# Charge and packing at a minibinder–methyltransferase interface

A surface that sets arginines beside aromatic and aliphatic side chains poses a mixed chemical problem: a binder must cover nonpolar groups without stranding charges away from water. Such a site occurs on the present target, a UbiE/COQ5 family methyltransferase from Micrococcaceae.

Target sequence: MDSSSNNNVRTFSPRSSLTARDPGLAFTDGSMQFEAWSEALWDPAARTIVAATQLKEGERVLDACCGSGAATIPAALAVGASGSVDGVDLSSGLLASAGKKLGAAHILNTTLTHADVTAWRGHRTFDAVLCSYSIFFFQDMSDGVAHLLSMLRPDGRIVLNTWVRGALSPLAELILQAAITERPRLAEVIPLANQNMDLISNADSLHDWLAKLGLTAIEVETHPLKLSVDAEMAWALVMGSGWRTLLPRDPDAIARVSKEFLGSIRALGSQVEFNSDTLVAKASKA

Starting minibinder, 65 residues: SDDELEEEIRRYFDEDPVSKLIQENREVIIGLLVEMMKEDDPDGEYTFEDVREALKEVRFILNFR

Predicted complex (target, then binder):
């Protein structure tokens, strides 16, 4: 009751330990599960982004929302010792994984920063900006991408990716149905998310959206990737991705959702096929 | 209380730039926030920071894929 009277001073109540909901903490808590998907999903996807960027030795790269470094590492190798990469991410746990990979590879041209990239600014402009599977998490997609572009040199390029409409089915639907058993209000909220994603979920709309931001030389390609997973790997995707935010933080509630989800997955068979089809967009700043 | 939570949430949306979609659907978003606050603390005691952190998570949910 008393907490509302002092908005200028953060008052910690005895129960406030259950109320921290920072998305960076969610990805940190799930960083091992995120990493379990690196070989099958994040690394192949990152190779398409880096290839599309056509990086040259000596270039300066921003890897916006770099996670555990799937695009960071190949970008750092491509630009070489005379170039540089700045990786920025909200998750300290994913950044710790990225740091270990960079150390193991003896990569010295990369700086990792724990920050919200839409509120962060590098000291110098970049030749290229990479942004993997992340623009849909910005508070405002247009403002967030415009901020990234403000750090890109004239004639520099941005390469980003996002899911094709219908990607991740049936896993996406099954986790949603399981989560609804603990959060019934999701049934009312998720249809709104579908409307929001219409801007970027097919090649034509993504192209037009980028053109409205003033970008030119826009190329959008679809990269198909079909995967087959067992129930444990499907659950790892839930816990290691933004899907984790569908769940309550109470471990008992998570266990009930997990039981529901695993039951639904296993009812489909020992392996479930899904597509992870991705739009990759490359565009130039005028 | 639920009424106090809804008032804080409504004021937050009015003061903070949010996407047009969120603003047009405030009552649905408030419903989910109330649900989330109650799952964390059934007695309904929470701070403005608790609400703000839950809104960050709701924004991630709105981009569900």
């Amino acid at each position: 009751m008393d907490s509302s009277s002092n908005n200028n001073v953060r008052t910690f109540s005895p129960r406030s330990s259950l109320t921290a909901r920072d998305p960076g903490l969610a990805f940190t808590d799930g960083s091992m599960q995120f990493e379990a998907w690196s070989e099958a999903l994040w690394d192949p996807a990152a190779r398409t982004i880096v290839a599309a960027t056509q990086l040259k030795e000596g270039e300066r790269v921003l890897d916006a929302c770099c996670g555990s470094g799937a695009a960071t590492i190949p970008a750092a190798l491509a630009v070489g010792a005379s170039g540089s990469v700045d990786g920025v991410d909200l998750s300290s746990g994913l950044l710790a994984s990225a740091g270990k990979k960079l150390g193991a590879a003896h990569i010295l041209n990369t700086t990792l920063t724990h920050a919200d990239v839409t509120a962060w600014r590098g000291h110098r402009t970049f030749d290229a900006v990479l942004c993997s599977y992340s623009i849909f998490f910005f508070q405002d997609m247009s403002d967030g991408v415009a901020h990234l572009l403000s750090m890109l040199r004239p004639d520099g390029r941005i390469v980003l990716n996002t899911w094709v409409r219908g990607a991740l089915s049936p896993l996406a639907e099954l986790i949603l149905q399981a989560a609804i058993t603990e959060r019934p209000r999701l049934a009312e909220v998720i249809p709104l998310a579908n409307q929001n994603m219409d801007l970027i979920s097919n090649a034509d709309s993504l192209h037009d959206w980028l053109a409205k931001l003033g970008l030119t030389a826009i190329e959008v390609e679809t990269h198909p990737l079909k995967l087959s997973v067992d129930a444990e790997m499907a659950w790892a995707l839930v816990m290691g991705s933004g899907w984790r935010t569908l769940l309550p933080r109470d471990p008992d509630a998570i266990a009930r959702v997990s039981k529901e989800f695993l039951g639904s997955i296993r009812a489909l068979g020992s392996q479930v096929e899904f597509n992870s089809d991705t739009l990759v967009a490359k565009a130039s700043k005028a | 209380s639920d009424d106090e939570l809804e008032e804080e949430i409504r004021r937050y949306f009015d003061e903070d730039p949010v996407s047009k979609l969120i603003q047009e659907n405030r009552e649905v978003i408030i419903g989910l926030l109330v649900e989330m606050m109650k799952e964390d603390d059934p007695d309904g005691e929470y701070t403005f920071e608790d609400v703000r952190e839950a809104l960050k998570e709701v924004r991630f949910i709105l981009n569900f894929r």

The binder meets the target through its second and third helices and its C-terminal residue. All structures and outcomes are computed predictions, with no laboratory measurement behind them. Each mutant is made from, and compared with, the best binder so far, called the incumbent.

## The acidic end of helix 2

Asp40Thr replaces a binder aspartate that forms salt bridges with target Arg21 and Arg249. Predicted binding shows a large loss relative to the incumbent. No reliable pose emerges, but a neutral threonine presumably cannot stand in for a carboxylate between two arginines.

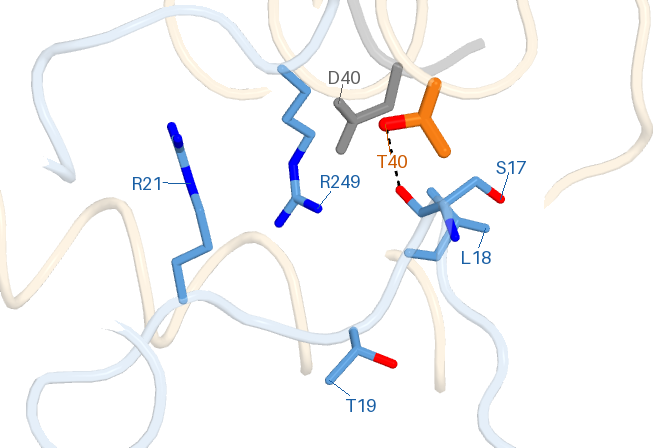
Asp40Thr near target Arg21 and Arg249, with the old side chain in gray, the new one in orange and target residues in blue. Throughout, dashed lines are the polar contacts of just the one model drawn; some don't hold up in repeat predictions, and the text doesn't count them.

Asp40Glu lengthens the same arginine-bridging side chain by one methylene. Modelled binding comes out far weaker, again without a dependable pose, and Asp40 stays. Charge alone therefore seems insufficient; the reach and orientation of the carboxylate probably matter too.

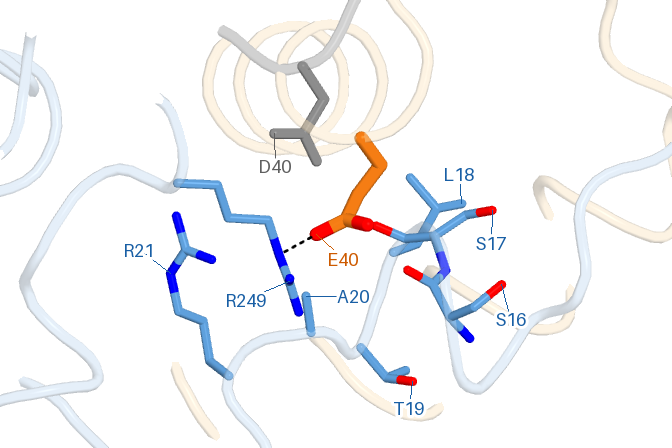
Asp40Glu beside target Thr19, Ala20, Arg21 and Arg249.

## The C-terminal segment

Arg65Phe changes the binder's terminal residue, which lies against target Trp163 and Met197 and hydrogen-bonds with Val164 and Trp243. The predicted outcome is a gain, and this mutant becomes the incumbent. Phe65 contacts target Trp163, Leu168 and Trp243, while binder Leu21 picks up target Gln195. A nonpolar ring plausibly suits the tryptophans and leucine better than a charged group does.

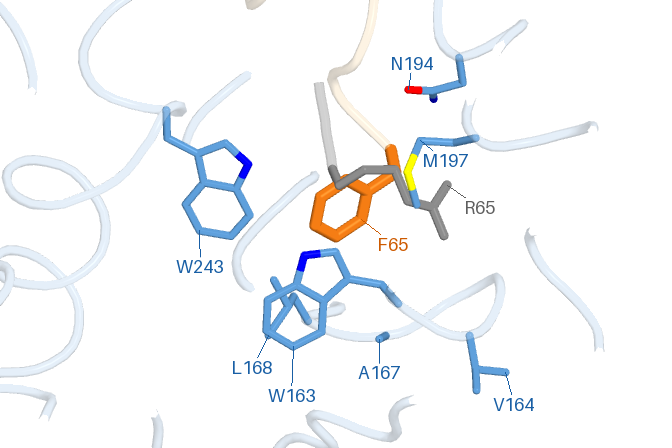
Arg65Phe among target Trp163, Leu168, Met197 and Trp243.

Glu8Leu/Phe64Ile alters a helix 1 residue with no persistent target contact and a ring resting on target Trp243 and Leu246. Checked in silico, the pair looks like an improvement, and both mutations are carried forward. Ile64 meets target Phe136, Phe137 and Gly242, whereas Leu8 finds no steady partner. The branched side chain may fit this aromatic patch well, although the two contributions cannot be separated.

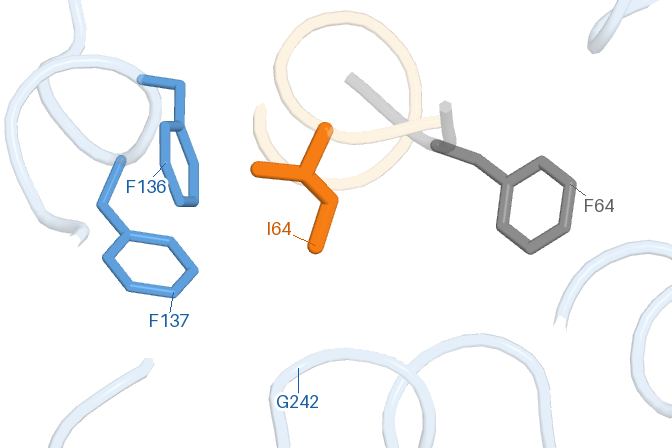
Phe64Ile with target Phe136, Phe137 and Gly242, the old binder superimposed on the new pose.

Ile64Pro/Phe65Tyr replaces that isoleucine and its neighbor, which now lies against target Ile190, Gly242, Trp243 and Leu246. In the modelled complex, the mutant binds less favorably than the incumbent and is set aside. Pro64 contacts target Trp243 and Leu246, with a main-chain hydrogen bond to the former, and Tyr65 turns to target Trp163 and Leu168. Among other shifts, binder Leu32 loses target Leu186. Proline's rigidity or the added hydroxyl may force a less suitable arrangement of the terminus.

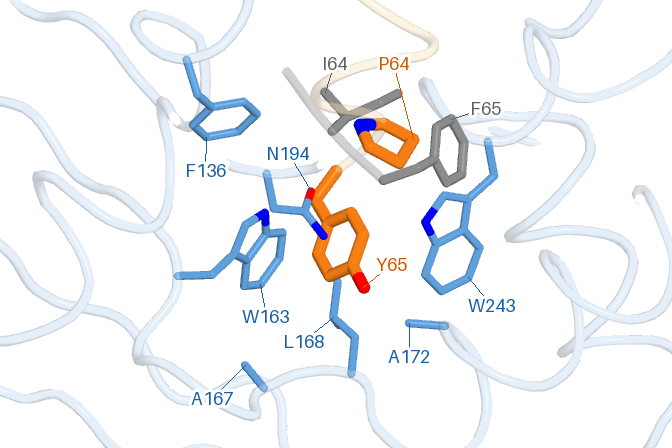
Ile64Pro/Phe65Tyr near target Trp163, Leu168 and Trp243, the old binder superimposed on the new pose.

Asn63Trp removes an amide that, in the incumbent, hydrogen-bonds to the backbone of target Phe138. Predicted affinity falls sharply, so Asn63 is retained. The mutant cannot be placed with confidence; a bulky indole may be hard to accommodate so close to the target's main chain.

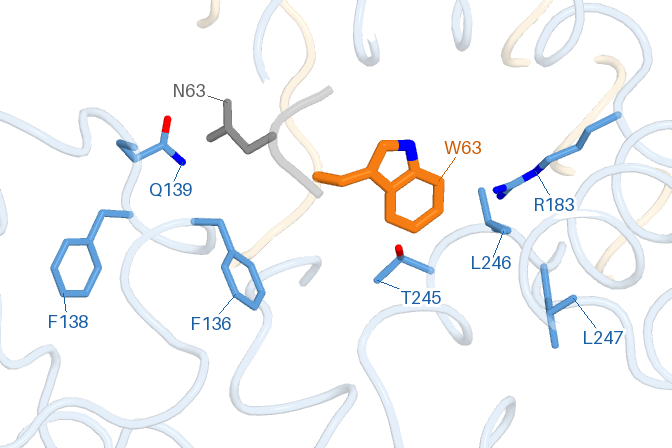
Asn63Trp overlaid on the earlier design's pose, with target Phe136, Phe138 and Gln139.

## Helix 2 and the adjoining face of helix 3

Leu32Gln puts an amide in place of a leucine that sits against target Arg185, Leu186 and Val189. When binding is computed, the result is a large loss, and the leucine stays. No trustworthy pose is available, but the likely cost is burying a polar group against hydrocarbon.

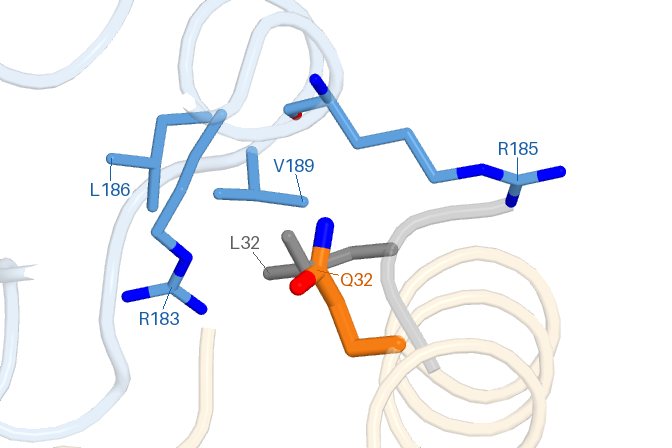
Leu32Gln with target Arg183, Arg185, Leu186 and Val189.

Asp16Phe/Glu35Gln/Met36Ile changes three binder residues: Asp16, in a loop without stable target contact; Glu35, which touches target Arg183 and Arg185 and bonds to the latter's backbone; and Met36, which leans on target Arg21. Predicted binding comes out stronger, and all three mutations enter the incumbent. Gln35 keeps target Arg183 and hydrogen-bonds to the Glu182 backbone, Ile36 only grazes target Arg183 and Arg249, and Phe16 has no regular partner. Binder Glu57 loses its salt bridge to target Arg21 and its contact with Thr245. These contacts do not readily explain the gain.

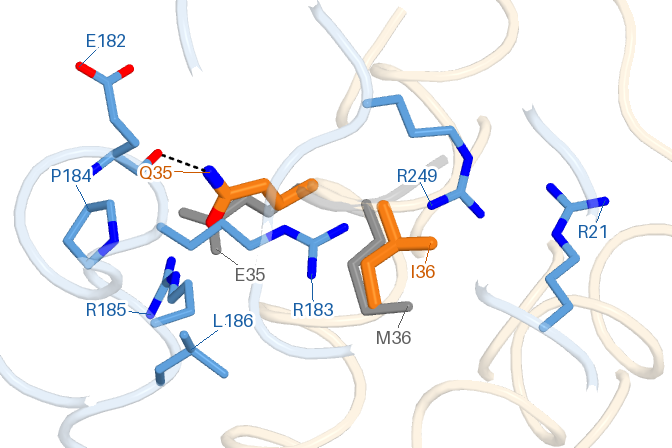
Glu35Gln/Met36Ile near target Arg21, Glu182, Arg183, Arg185 and Arg249.

Asn25Met/Asp40Glu alters an asparagine lying on target Leu192 and the aspartate paired with target Arg21 and Arg249. Against the incumbent, the computed outcome is a large loss, and neither mutation is kept. The pose is unresolved. Because Asp40Glu is damaging alone in the starting design, it is the likelier cause, and little can be said about Met25.

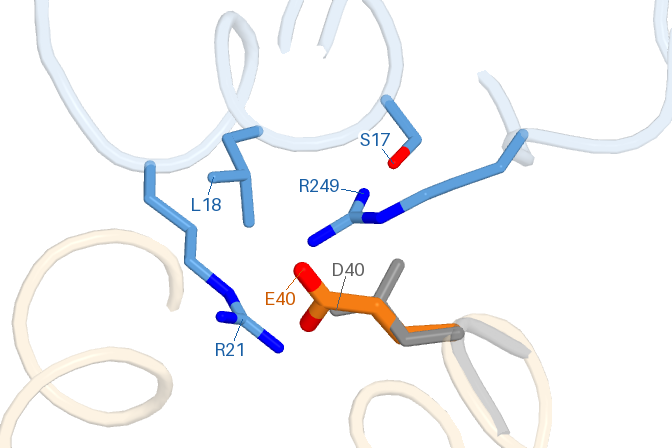
Asp40Glu overlaid on the earlier design's pose, beside target Arg21 and Arg249.

Ile36Gln/Asn63Val replaces the isoleucine that brushes target Arg183 and Arg249, along with the asparagine now bonded to the backbone of target Phe136. In silico this looks like a severe downgrade, and it is discarded. No convincing complex forms in the model. Valine, like tryptophan, lacks the small amide, which suggests a shared cause at position 63, though Gln36 may contribute.

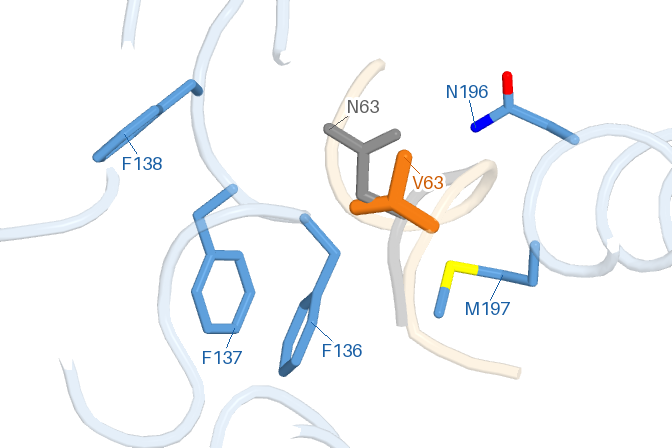
Asn63Val with target Phe136, Phe137, Phe138 and Asn196.

Glu53Ile/Phe60Ile changes a glutamate touching target Arg21 and a ring surrounded by target Asp22, Pro23, Ala26, Phe137, Gly242 and Thr245. The modelled mutant binds about as favorably as the incumbent, which remains in place. Ile53 still touches target Arg21, Ile60 retains target Pro23, Phe137 and Thr245, and binder Glu57 regains its Arg21 salt bridge. The smaller hydrophobe may preserve the essential packing, or the two mutations may offset each other.

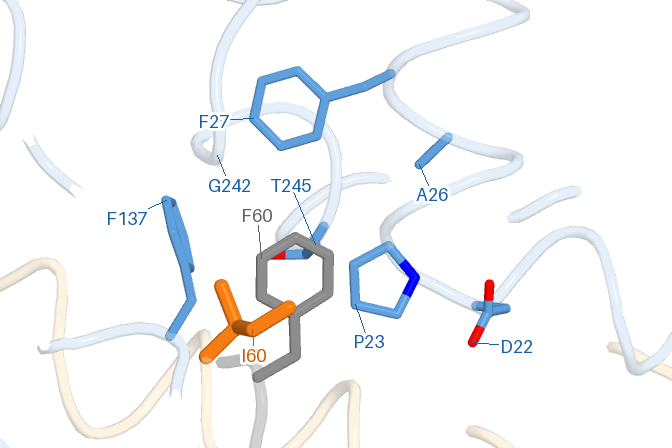
Phe60Ile among target Asp22, Pro23, Ala26, Phe137, Gly242 and Thr245.

Asn25Asp/Glu39Trp/Glu57Ser changes the asparagine on target Leu192 and two binder glutamates: Glu39 pairs with target Arg183, and Glu57 with both Arg183 and Arg249. Predicted affinity drops steeply, and the incumbent stands. Without a credible pose, the cause is uncertain. Withdrawing two carboxylates from the arginine cluster is a plausible one, as is placing a charge against leucine.

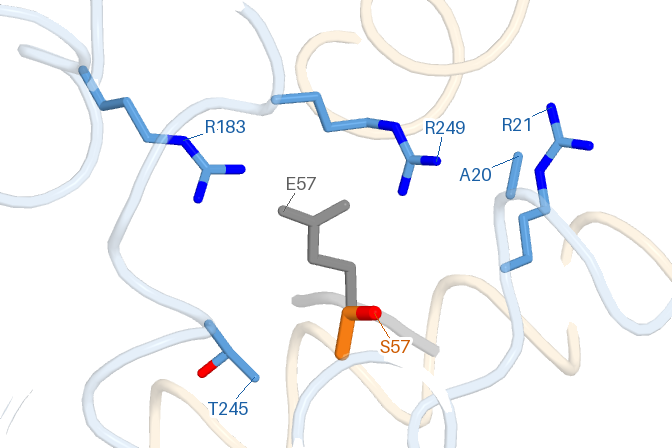
Glu57Ser near target Arg21, Arg183 and Arg249.

## The polar rim and nearby aliphatic surface

Arg59Glu/Phe65Leu reverses the charge of a residue that just reaches target Gln139 and replaces the ring contacting target Ala172, Leu176, Ile190, Trp243 and Leu246. Computed binding shows a gain, and both mutations are adopted. Glu59 hydrogen-bonds to target Gln139, while Leu65 settles against target Leu176, Ala193 and Leu246 and bonds through its backbone to Asn194. Binder Ile29 also gains target Leu192, which binder Leu62 gives up. The new hydrogen bonds, a better terminal fit or less positive charge near an arginine-rich site could each contribute.

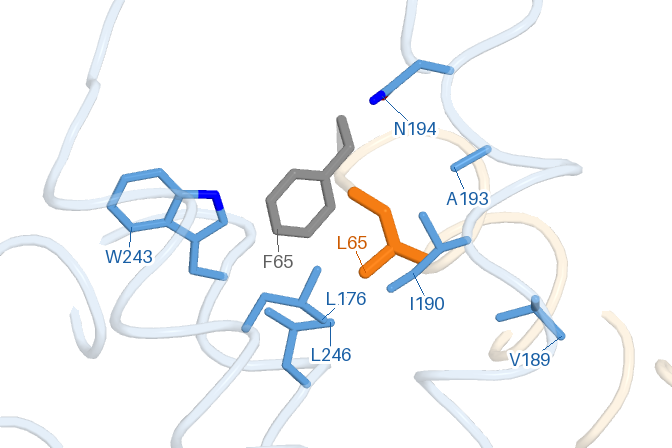
Phe65Leu with target Leu176, Ala193, Asn194 and Leu246.

Val28Lys replaces a valine resting on target Glu188. Predicted binding comes out about equal to the incumbent's, and the valine is kept. Lys28 touches the same glutamate without forming a salt bridge, so its methylenes probably just substitute for the valine's surface.

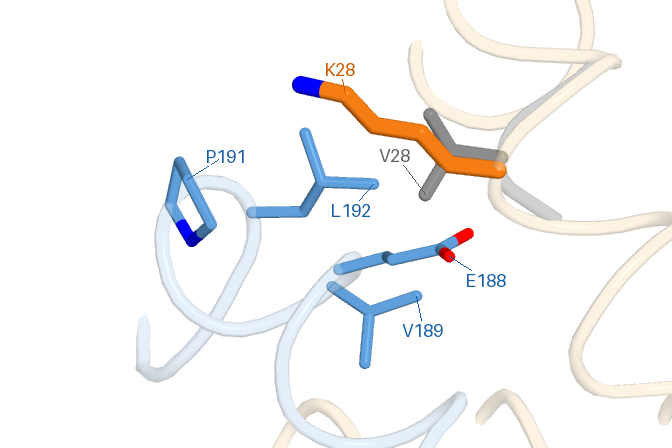
Val28Lys beside target Glu188, Val189 and Leu192.

Gln35Met/Phe60Ile alters a glutamine that now contacts target Arg183 and bonds to the Arg185 backbone, together with the ring on target Pro23, Phe137, Gly242 and Thr245. The predicted outcome is a loss, and the pair is rejected. Met35 touches both arginines but lacks the hydrogen bond, Ile60 no longer reaches target Gly242, and binder Glu59 loses its bond to target Gln139. Since Phe60Ile is tolerated alongside Glu53Ile, suspicion falls on Met35, although neither mutation is tested alone.

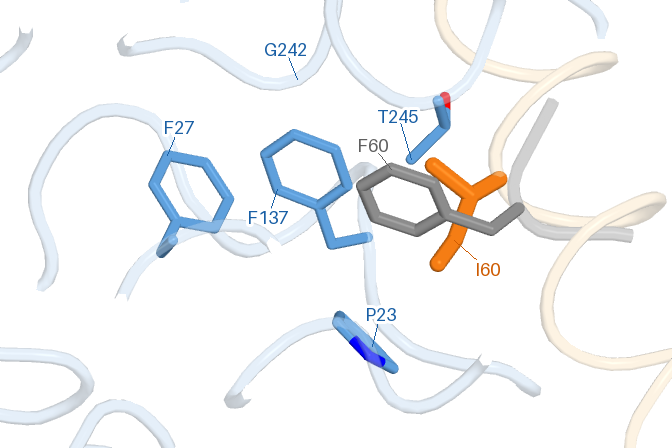
Phe60Ile with target Pro23, Phe27, Phe137, Gly242 and Thr245.

## The interface as a whole

The best design carries Glu8Leu/Asp16Phe/Glu35Gln/Met36Ile/Arg59Glu/Phe64Ile/Arg65Leu. Its interface is modelled with confidence, and it is predicted to bind far better than the starting design.

Final sequence: SDDELEELIRRYFDEFPVSKLIQENREVIIGLLVQIMKEDDPDGEYTFEDVREALKEVEFILNIL

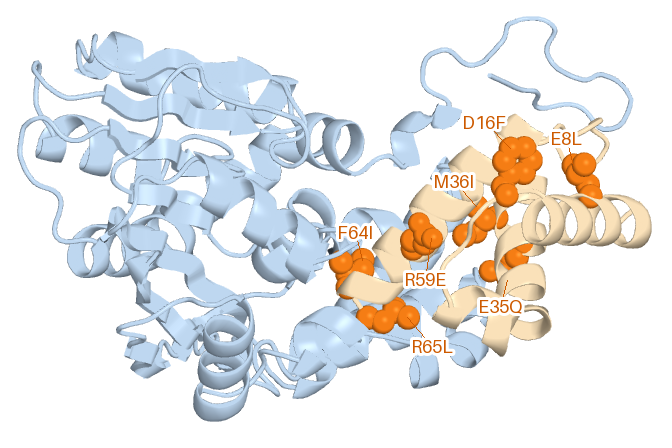
The final complex, with the target in pale blue, the binder in pale orange and side chains that differ from the start as orange spheres.

The predictions favor a binder that answers target Arg21, Arg183 and Arg249 with carboxylates at positions 39, 40 and 57. The evidence is clearest for Asp40, where neither threonine nor glutamate substitutes; the two glutamates are changed only together.

They also favor nonpolar side chains beside this charged cluster: Leu32 against target Leu186 and Val189, a large hydrophobe at 60 against target Pro23 and Phe137, and hydrophobes at 64 and 65, where isoleucine and leucine feature in the best design. Hydrogen-bonding side chains appear to suit positions 35 and 59, on the evidence of combined mutations, while position 28 accepts valine or lysine. Asparagine remains preferred at 63, although it has no steady contact in the final model.

On these predictions, the changes to avoid are removing the acids facing the arginines, lengthening Asp40, making position 32 polar, putting a bulky hydrophobe at 63, and pairing proline at 64 with tyrosine at 65.